Engineer: The target is a CarD family transcriptional regulator from Bacillota: MFKVGELIIYSAHGICQIDDICEKTYNGITKKYYVLHPLDNLKLSISTPVNNKAVNMLELLDRNEAKILLNSFHSPGIEWIENNKERTKVYSDIINSGNRKELSKVVNTLLRKKVELELDNKKLLDQDLKLLISVQNILYRELAYSLNTSFESIMEEISNSVHAEVSATV

The starting binder is a nanobody: QLQLVESGGGLVQAGGSMRLSCAASGTNEKLSWGWHRQAPGKQRELVAKIYEDAEVYDDSVKGRFTISRDNTKNTVYLQMNSLKVEDTAVYYCAADEEFDLVYEYWGQGTQVTVSS

Structure prediction before any mutation:
Amino acid sequence: MFKVGELIIYSAHGICQIDDICEKTYNGITKKYYVLHPLDNLKLSISTPVNNKAVNMLELLDRNEAKILLNSFHSPGIEWIENNKERTKVYSDIINSGNRKELSKVVNTLLRKKVELELDNKKLLDQDLKLLISVQNILYRELAYSLNTSFESIMEEISNSVHAEVSATV
Amino acid sequence: QLQLVESGGGLVQAGGSMRLSCAASGTNEKLSWGWHRQAPGKQRELVAKIYEDAEVYDDSVKGRFTISRDNTKNTVYLQMNSLKVEDTAVYYCAADEEFDLVYEYWGQGTQVTVSS
Repeated sequence: MFKVGELIIYSAHGICQIDDICEKTYNGITKKYYVLHPLDNLKLSISTPVNNKAVNMLELLDRNEAKILLNSFHSPGIEWIENNKERTKVYSDIINSGNRKELSKVVNTLLRKKVELELDNKKLLDQDLKLLISVQNILYRELAYSLNTSFESIMEEISNSVHAEVSATV
Repeated sequence: QLQLVESGGGLVQAGGSMRLSCAASGTNEKLSWGWHRQAPGKQRELVAKIYEDAEVYDDSVKGRFTISRDNTKNTVYLQMNSLKVEDTAVYYCAADEEFDLVYEYWGQGTQVTVSS
């Protein structure tokens, strides 16, 4: 149960702040609702049921959790899925889950593959690049907030970690 | 292919009320619905959005506008109360089959004019 003033991740709206918890009655049924707003768009007001299973509401990573996740980019990603349709399905399911450890593995794996392909003068498929950008926008913004730094600093540090690891295995 | 048709626009005096409707055809899928508006010389902006039981409003309309849906008619509504001259715009219905995504389908728009 989140509290008023708490920061959370609300689905694709990113970091939001809980403004109020109120009751609404529809057709004789009273439910509790969160009222919240995205930090990057203060003009929006979102109202959602407290137990809305169709929408992910997640606690922000604390600083220690964010550091652990950032360090995980020194570890190998997951095994490459050769079939591009299967890969897209698996990665999309992970993105929709909101599991940050799994999201970081997707980013790590795509970045490592991107670097490997560049050594052969090749590029990621457009669909893989779209997935990478999508996950970066979700994950790096949270990491930047939790570590009190910029999106660009997070991007640079992760890129450096992945490049170091790919070079070490060649 | 999904088709969206708006209705209910027109001229209304400030302080008045108006209800917009938007009906979808060509799908039985559960939809994420939105109303957007574009005033002369301005960019199109989100007014209200509904997905499942979650609702999103722009602060300028919160408390005055209400989005609702009727799944049996595959229709979304925008009830607009306490209308202001600033609400004058072309209002567009938008819909998508996926959660939290850029809207894929748009209506042609309906003019709402609020006179003082």

How does it sit?

Analyst: All structures and binding outcomes here are computed, not measured. Numbering is sequential along each chain. In CDR2, binder E55 and Y57 make backbone hydrogen bonds to target strand residues S47 and S45, while binder D53 forms a salt bridge with target K31. The framework meets target K43 through S45, and CDR3 reaches target S11.

Engineer: Binder D53 also touches target P49, and binder V56 rests against target L44 and I46. Does D53→T with V56→S enhance binding?

Analyst: No, predicted binding falls sharply, so the start remains the incumbent. No reliable pose emerges. Losing either the charge or the hydrophobic contact could be responsible.

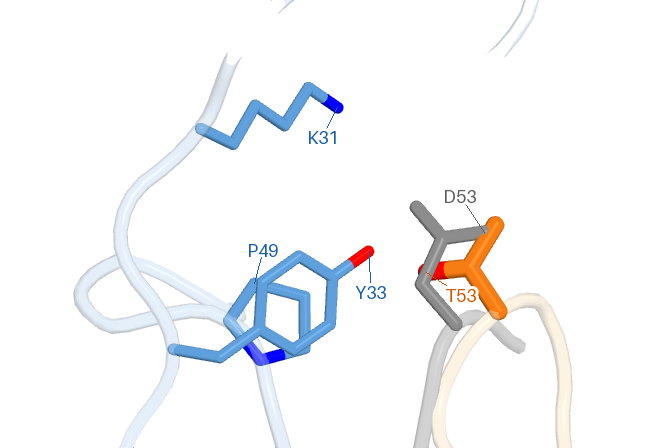
D53→T is overlaid on the earlier pose near target K31, Y33 and P49, with the old side chain gray, the new orange and target residues blue. The close-ups each come from a single predicted structure, whose polar contacts are dashed; the description keeps to bonds found in a majority of the models.

Engineer: Binder Y51 grazes target A54 and V55. Is the Y51→L mutant predicted to bind more strongly?

Analyst: No, more weakly. Leucine brushes target N52 and V55, and binder F99 leaves target S11. The aromatic ring may help position neighbouring contacts.

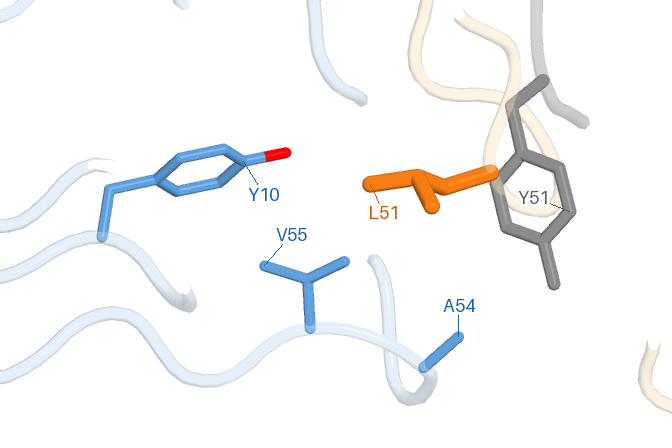
Y51→L is shown with target Y10, A54 and V55.

Engineer: Binder Y57 pairs with target S45. Would swapping the incumbent for Y57→H improve our hit?

Analyst: No, the prediction is a lateral change. Histidine keeps the hydrogen bond, presumably because it involves only backbone atoms.

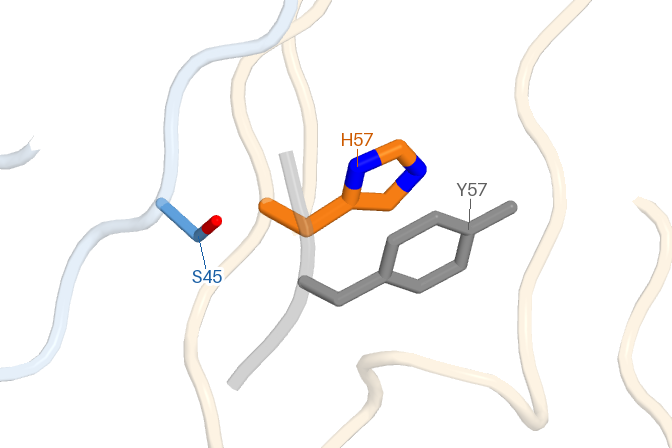
Y57→H is shown beside target S45.

Engineer: Should I expect D53→P with Y57→R, at the contacts with target K31, P49 and S45, to leave binding intact?

Analyst: Expect a large change for the worse. The mutant cannot be placed reliably. Proline removes the charge and constrains the backbone, though arginine may contribute too.

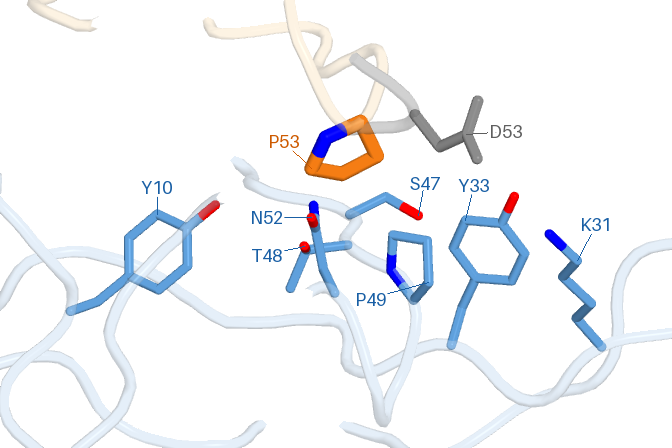
D53→P is overlaid on the earlier pose near target K31, Y33 and P49.

Engineer: Does D53→I alone, replacing the partner of target K31 and P49, enhance binding?

Analyst: No, it greatly reduces predicted binding, leaving no dependable pose. Isoleucine cannot form the salt bridge, which probably helps anchor this design.

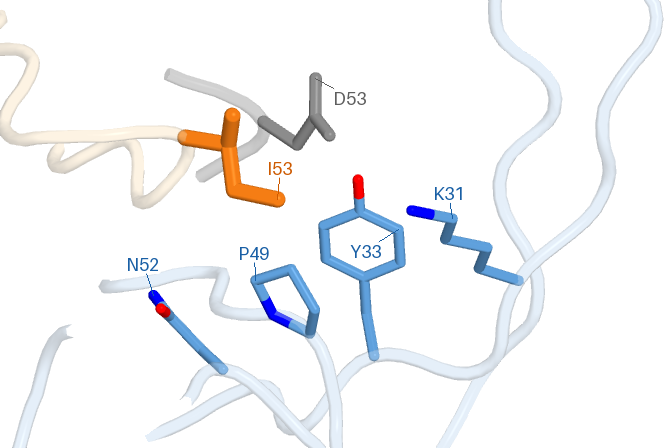
D53→I is shown with target K31, Y33 and P49.

Engineer: In CDR3, D100 hydrogen-bonds to target S11, while L101 has no lasting contact. Is D100→I with L101→F predicted to bind more strongly?

Analyst: Yes, it appears to, and becomes the incumbent. Binder I100 skims target S92 and S134, and F101 meets target A12. Added hydrophobic surface may help, but neither edit is isolated.

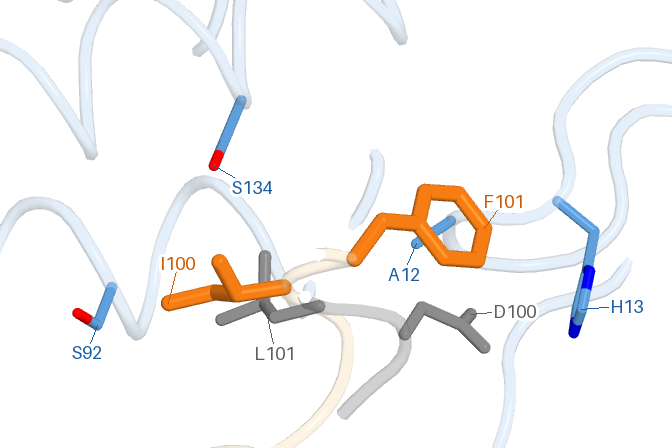
D100→I and L101→F are shown near target A12, S92 and S134, with the old binder overlaid on the new pose.

Engineer: Binder A54 touches target T48, and binder F99 now touches target N96. Would A54→F with F99→W improve our hit?

Analyst: No, it is a major predicted setback, without a trustworthy pose. Either larger side chain could crowd the interface.

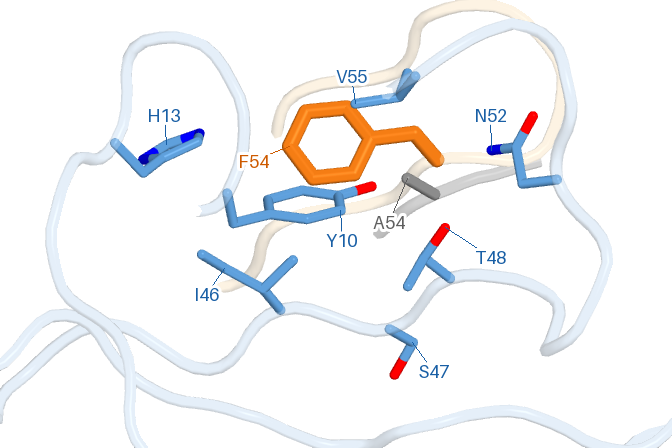
Binder A54→F is shown with target Y10, H13, I46 and T48.

Engineer: Binder F101 lies against target A12. Should I expect F101→S to leave binding intact, or change it?

Analyst: Expect a change for the better, and this edit carries forward. Serine has no stable contact, but binder V102 gains target Q127 and L131, and binder Y103 hydrogen-bonds to Q127. A smaller residue may let CDR3 settle against that helix.

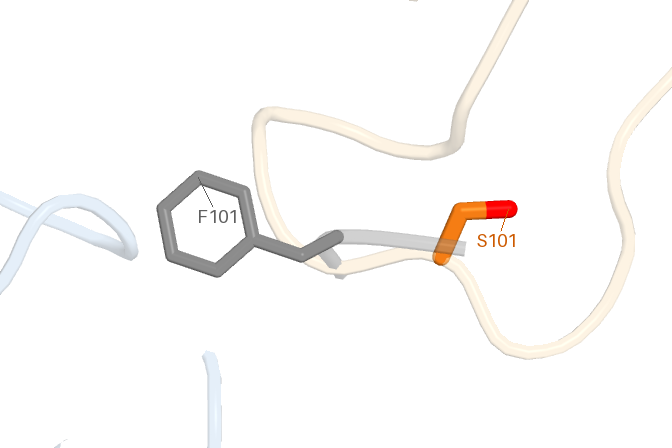
F101→S is shown with the old binder overlaid on the new pose.

Engineer: Binder E52 touches target A54, and the binder's own A54 touches target T48. Does E52→S with A54→K enhance binding?

Analyst: No, it reduces modelled binding. The pose shifts, and neither new residue holds a contact. A long, charged lysine may fit poorly there, although both edits are suspects.

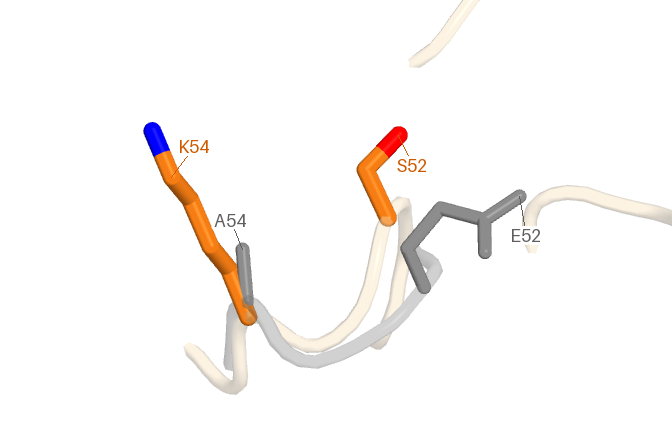
Binder E52→S and A54→K are shown with the old binder overlaid on the new pose.

Engineer: Binder E55 pairs with the backbone of target S47, while binder D96 has no regular partner. Is E55→W with D96→E predicted to bind more strongly?

Analyst: Yes, and both edits join the incumbent. Tryptophan keeps the backbone bond and nestles against target K24, Y26, Y33 and S47. Binder K49, I50 and D53 gain contacts with target H13, Y26 and Y33 respectively, though two packing contacts elsewhere disappear. Aromatic packing is a plausible explanation, but binder E96, still without a contact, cannot be excluded.

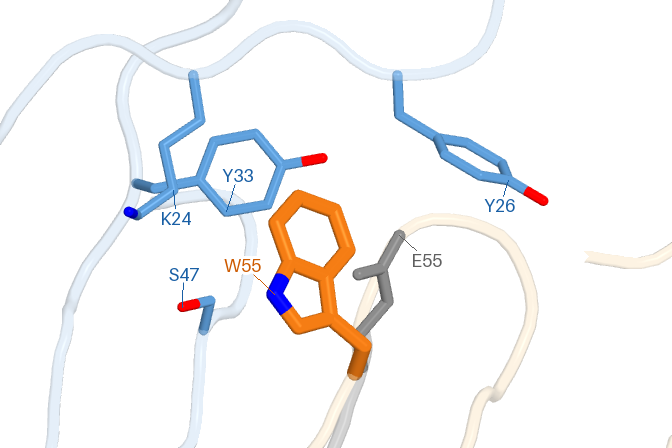
E55→W is shown with target K24, Y26, Y33 and S47.

Engineer: Binder E98 hydrogen-bonds to target S11 and A12 and touches target V55; binder V102 meets target L131. Would E98→D with V102→T improve our hit?

Analyst: No, a setback is predicted. Aspartate moves to target N96 and threonine keeps L131, while binder F99 and I100 lose contacts with target I95, N96 and S134. The loop may sit less well against the helices.

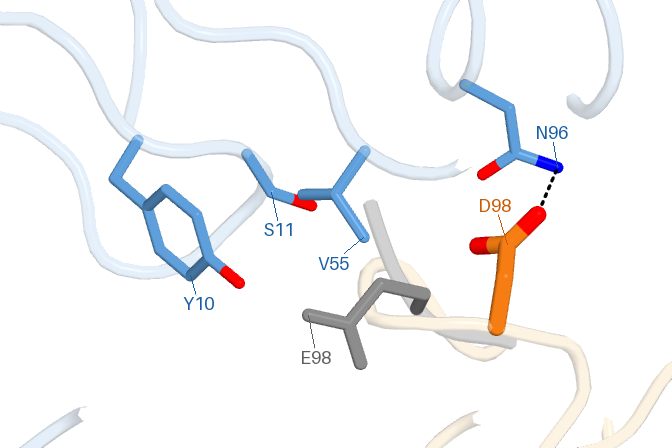
E98→D is shown with target S11, V55 and N96.

Engineer: Binder D53 now contacts target Y26, K31, Y33 and P49, and binder A54 still touches target T48. Should I expect D53→Y with A54→Y to change binding?

Analyst: Yes, for the worse, as modelled. Binder Y53 keeps everything except the salt bridge. Binder Y54 adds target Y10, H13 and I46, but binder E98 loses some contact with target S11. Lost charge or added bulk could outweigh the gains.

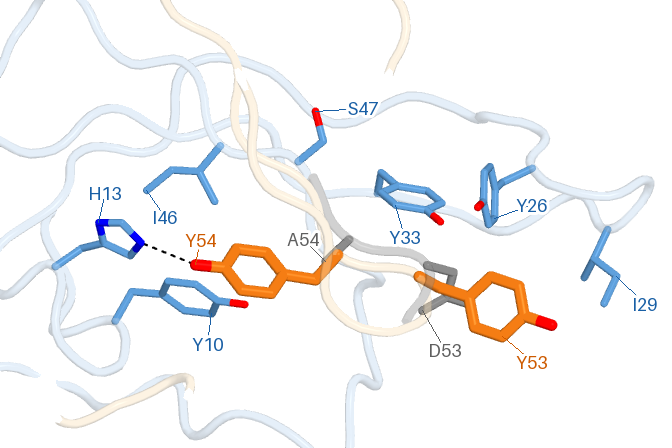
Binder D53→Y and A54→Y are shown with target Y10, H13, Y26 and Y33.

Engineer: Binder Y103 leans on target T88. Does Y103→A enhance binding?

Analyst: No, predicted binding is essentially unaltered. Alanine gives up that contact, suggesting it contributes little.

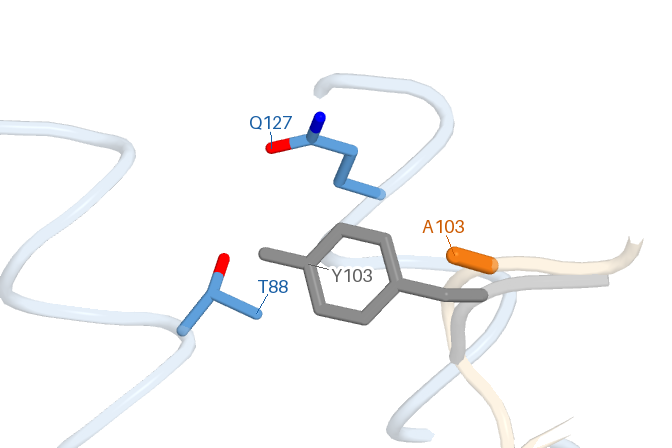
Y103→A is shown with target T88 and Q127.

Engineer: Binder Y51 now rests on target A54 and V55. Is Y51→F, with Y103→T beside target T88, predicted to bind more strongly?

Analyst: No, it appears comparable. Phenylalanine keeps both contacts, so the hydroxyl seems dispensable. Threonine loses T88, as alanine does.

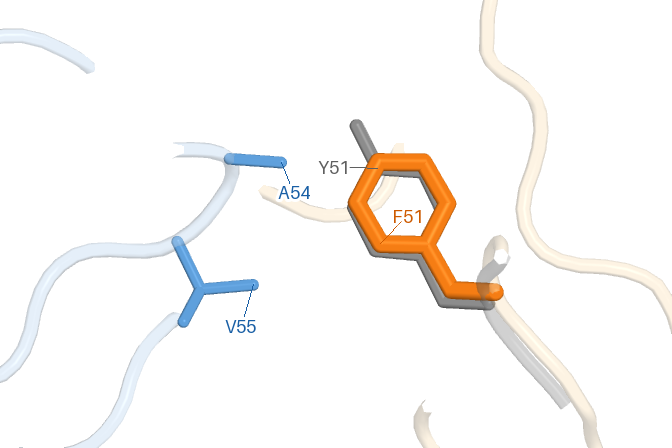
Y51→F is shown with target A54 and V55.

Engineer: Binder E52 only brushes target Y26 and A54, whereas binder E98 engages target S11, A12 and V55. Would E52→G with E98→A improve our hit?

Analyst: No, it is computed to be a lateral move. Glycine grazes Y26, and alanine just reaches S11 and A12. The contacts do not explain why losing those hydrogen bonds costs so little.

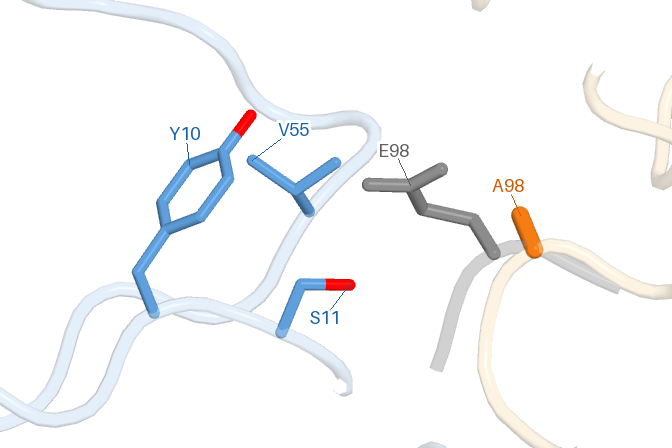
E98→A is shown with target Y10, S11 and V55.

Engineer: Binder A54 and V102 touch target T48 and L131 respectively. Should I expect A54→L with V102→Y to leave binding intact?

Analyst: Expect it to worsen. Leucine adds target Y10 and V55, and tyrosine adds target S134, but binder K49 and E98 lose hydrogen bonds to target H13 and S11. Either bulkier residue may displace its neighbours.

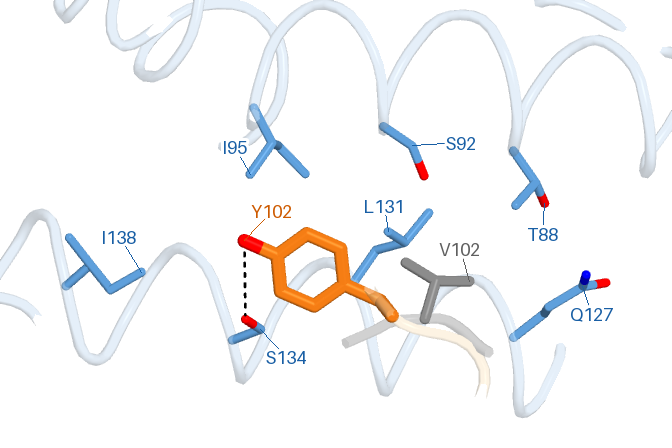
V102→Y is shown with target Q127, L131 and S134.

Engineer: Binder E97 has no persistent target contact. Does E97→D enhance binding?

Analyst: No, modelled binding is about the same. Aspartate also stays clear, while binder F99 and I100 trade some contacts for others, perhaps evenly.

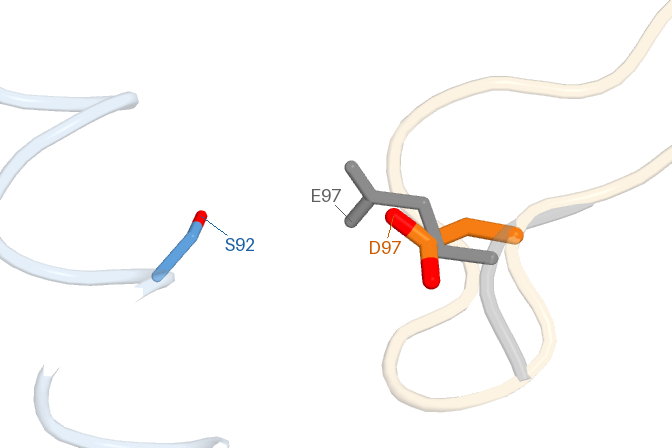
E97→D is shown near target S92.

Engineer: Is E52→G alone, at the glancing contact with target Y26 and A54, predicted to bind more strongly?

Analyst: No, it appears comparable. Glycine still skims Y26, and the glutamate side chain seems unnecessary.

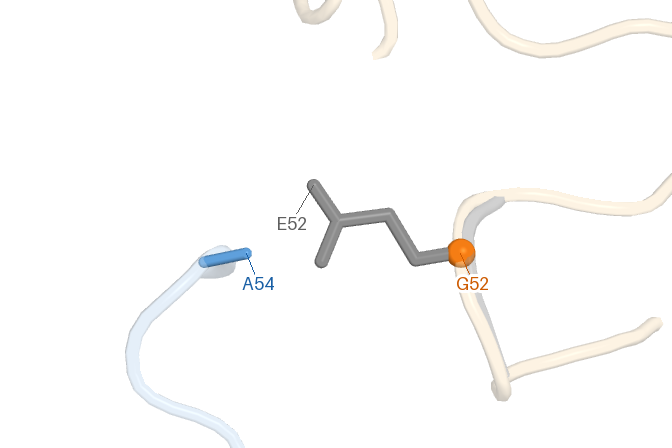
E52→G is shown near target A54.

Engineer: Which design is best overall?

Analyst: The incumbent carrying E55→W, D96→E, D100→I and L101→S. It has a confidently modelled interface and is predicted to bind far better than the start: QLQLVESGGGLVQAGGSMRLSCAASGTNEKLSWGWHRQAPGKQRELVAKIYEDAWVYDDSVKGRFTISRDNTKNTVYLQMNSLKVEDTAVYYCAAEEEFISVYEYWGQGTQVTVSS

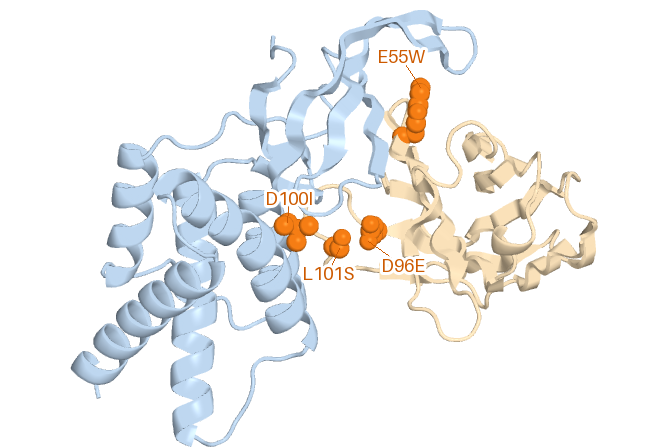
The final complex shows the target pale blue and the binder pale orange, with side chains that differ from the start as orange spheres.

Engineer: What does this target want from a binder?

Analyst: The predictions favor CDR2 backbone pairing with target S45 and S47, supported by binder D53 opposite target K31 and an aromatic ring at binder position 51. Paired edits also point, less certainly, to a small residue at binder 54, tryptophan at 55 against target Y26 and Y33, and hydrophobic V56 against target L44 and I46.

In CDR3, they favor hydrophobic F99, I100 and V102 against the target helices, with serine rather than phenylalanine at 101. Binder positions 52, 57, 97 and 103 tolerate some change. Avoid removing the charge at binder 53, and be wary of bulk at 54: every mutant enlarging it, always alongside another edit, is predicted to bind more weakly, even when it adds contacts.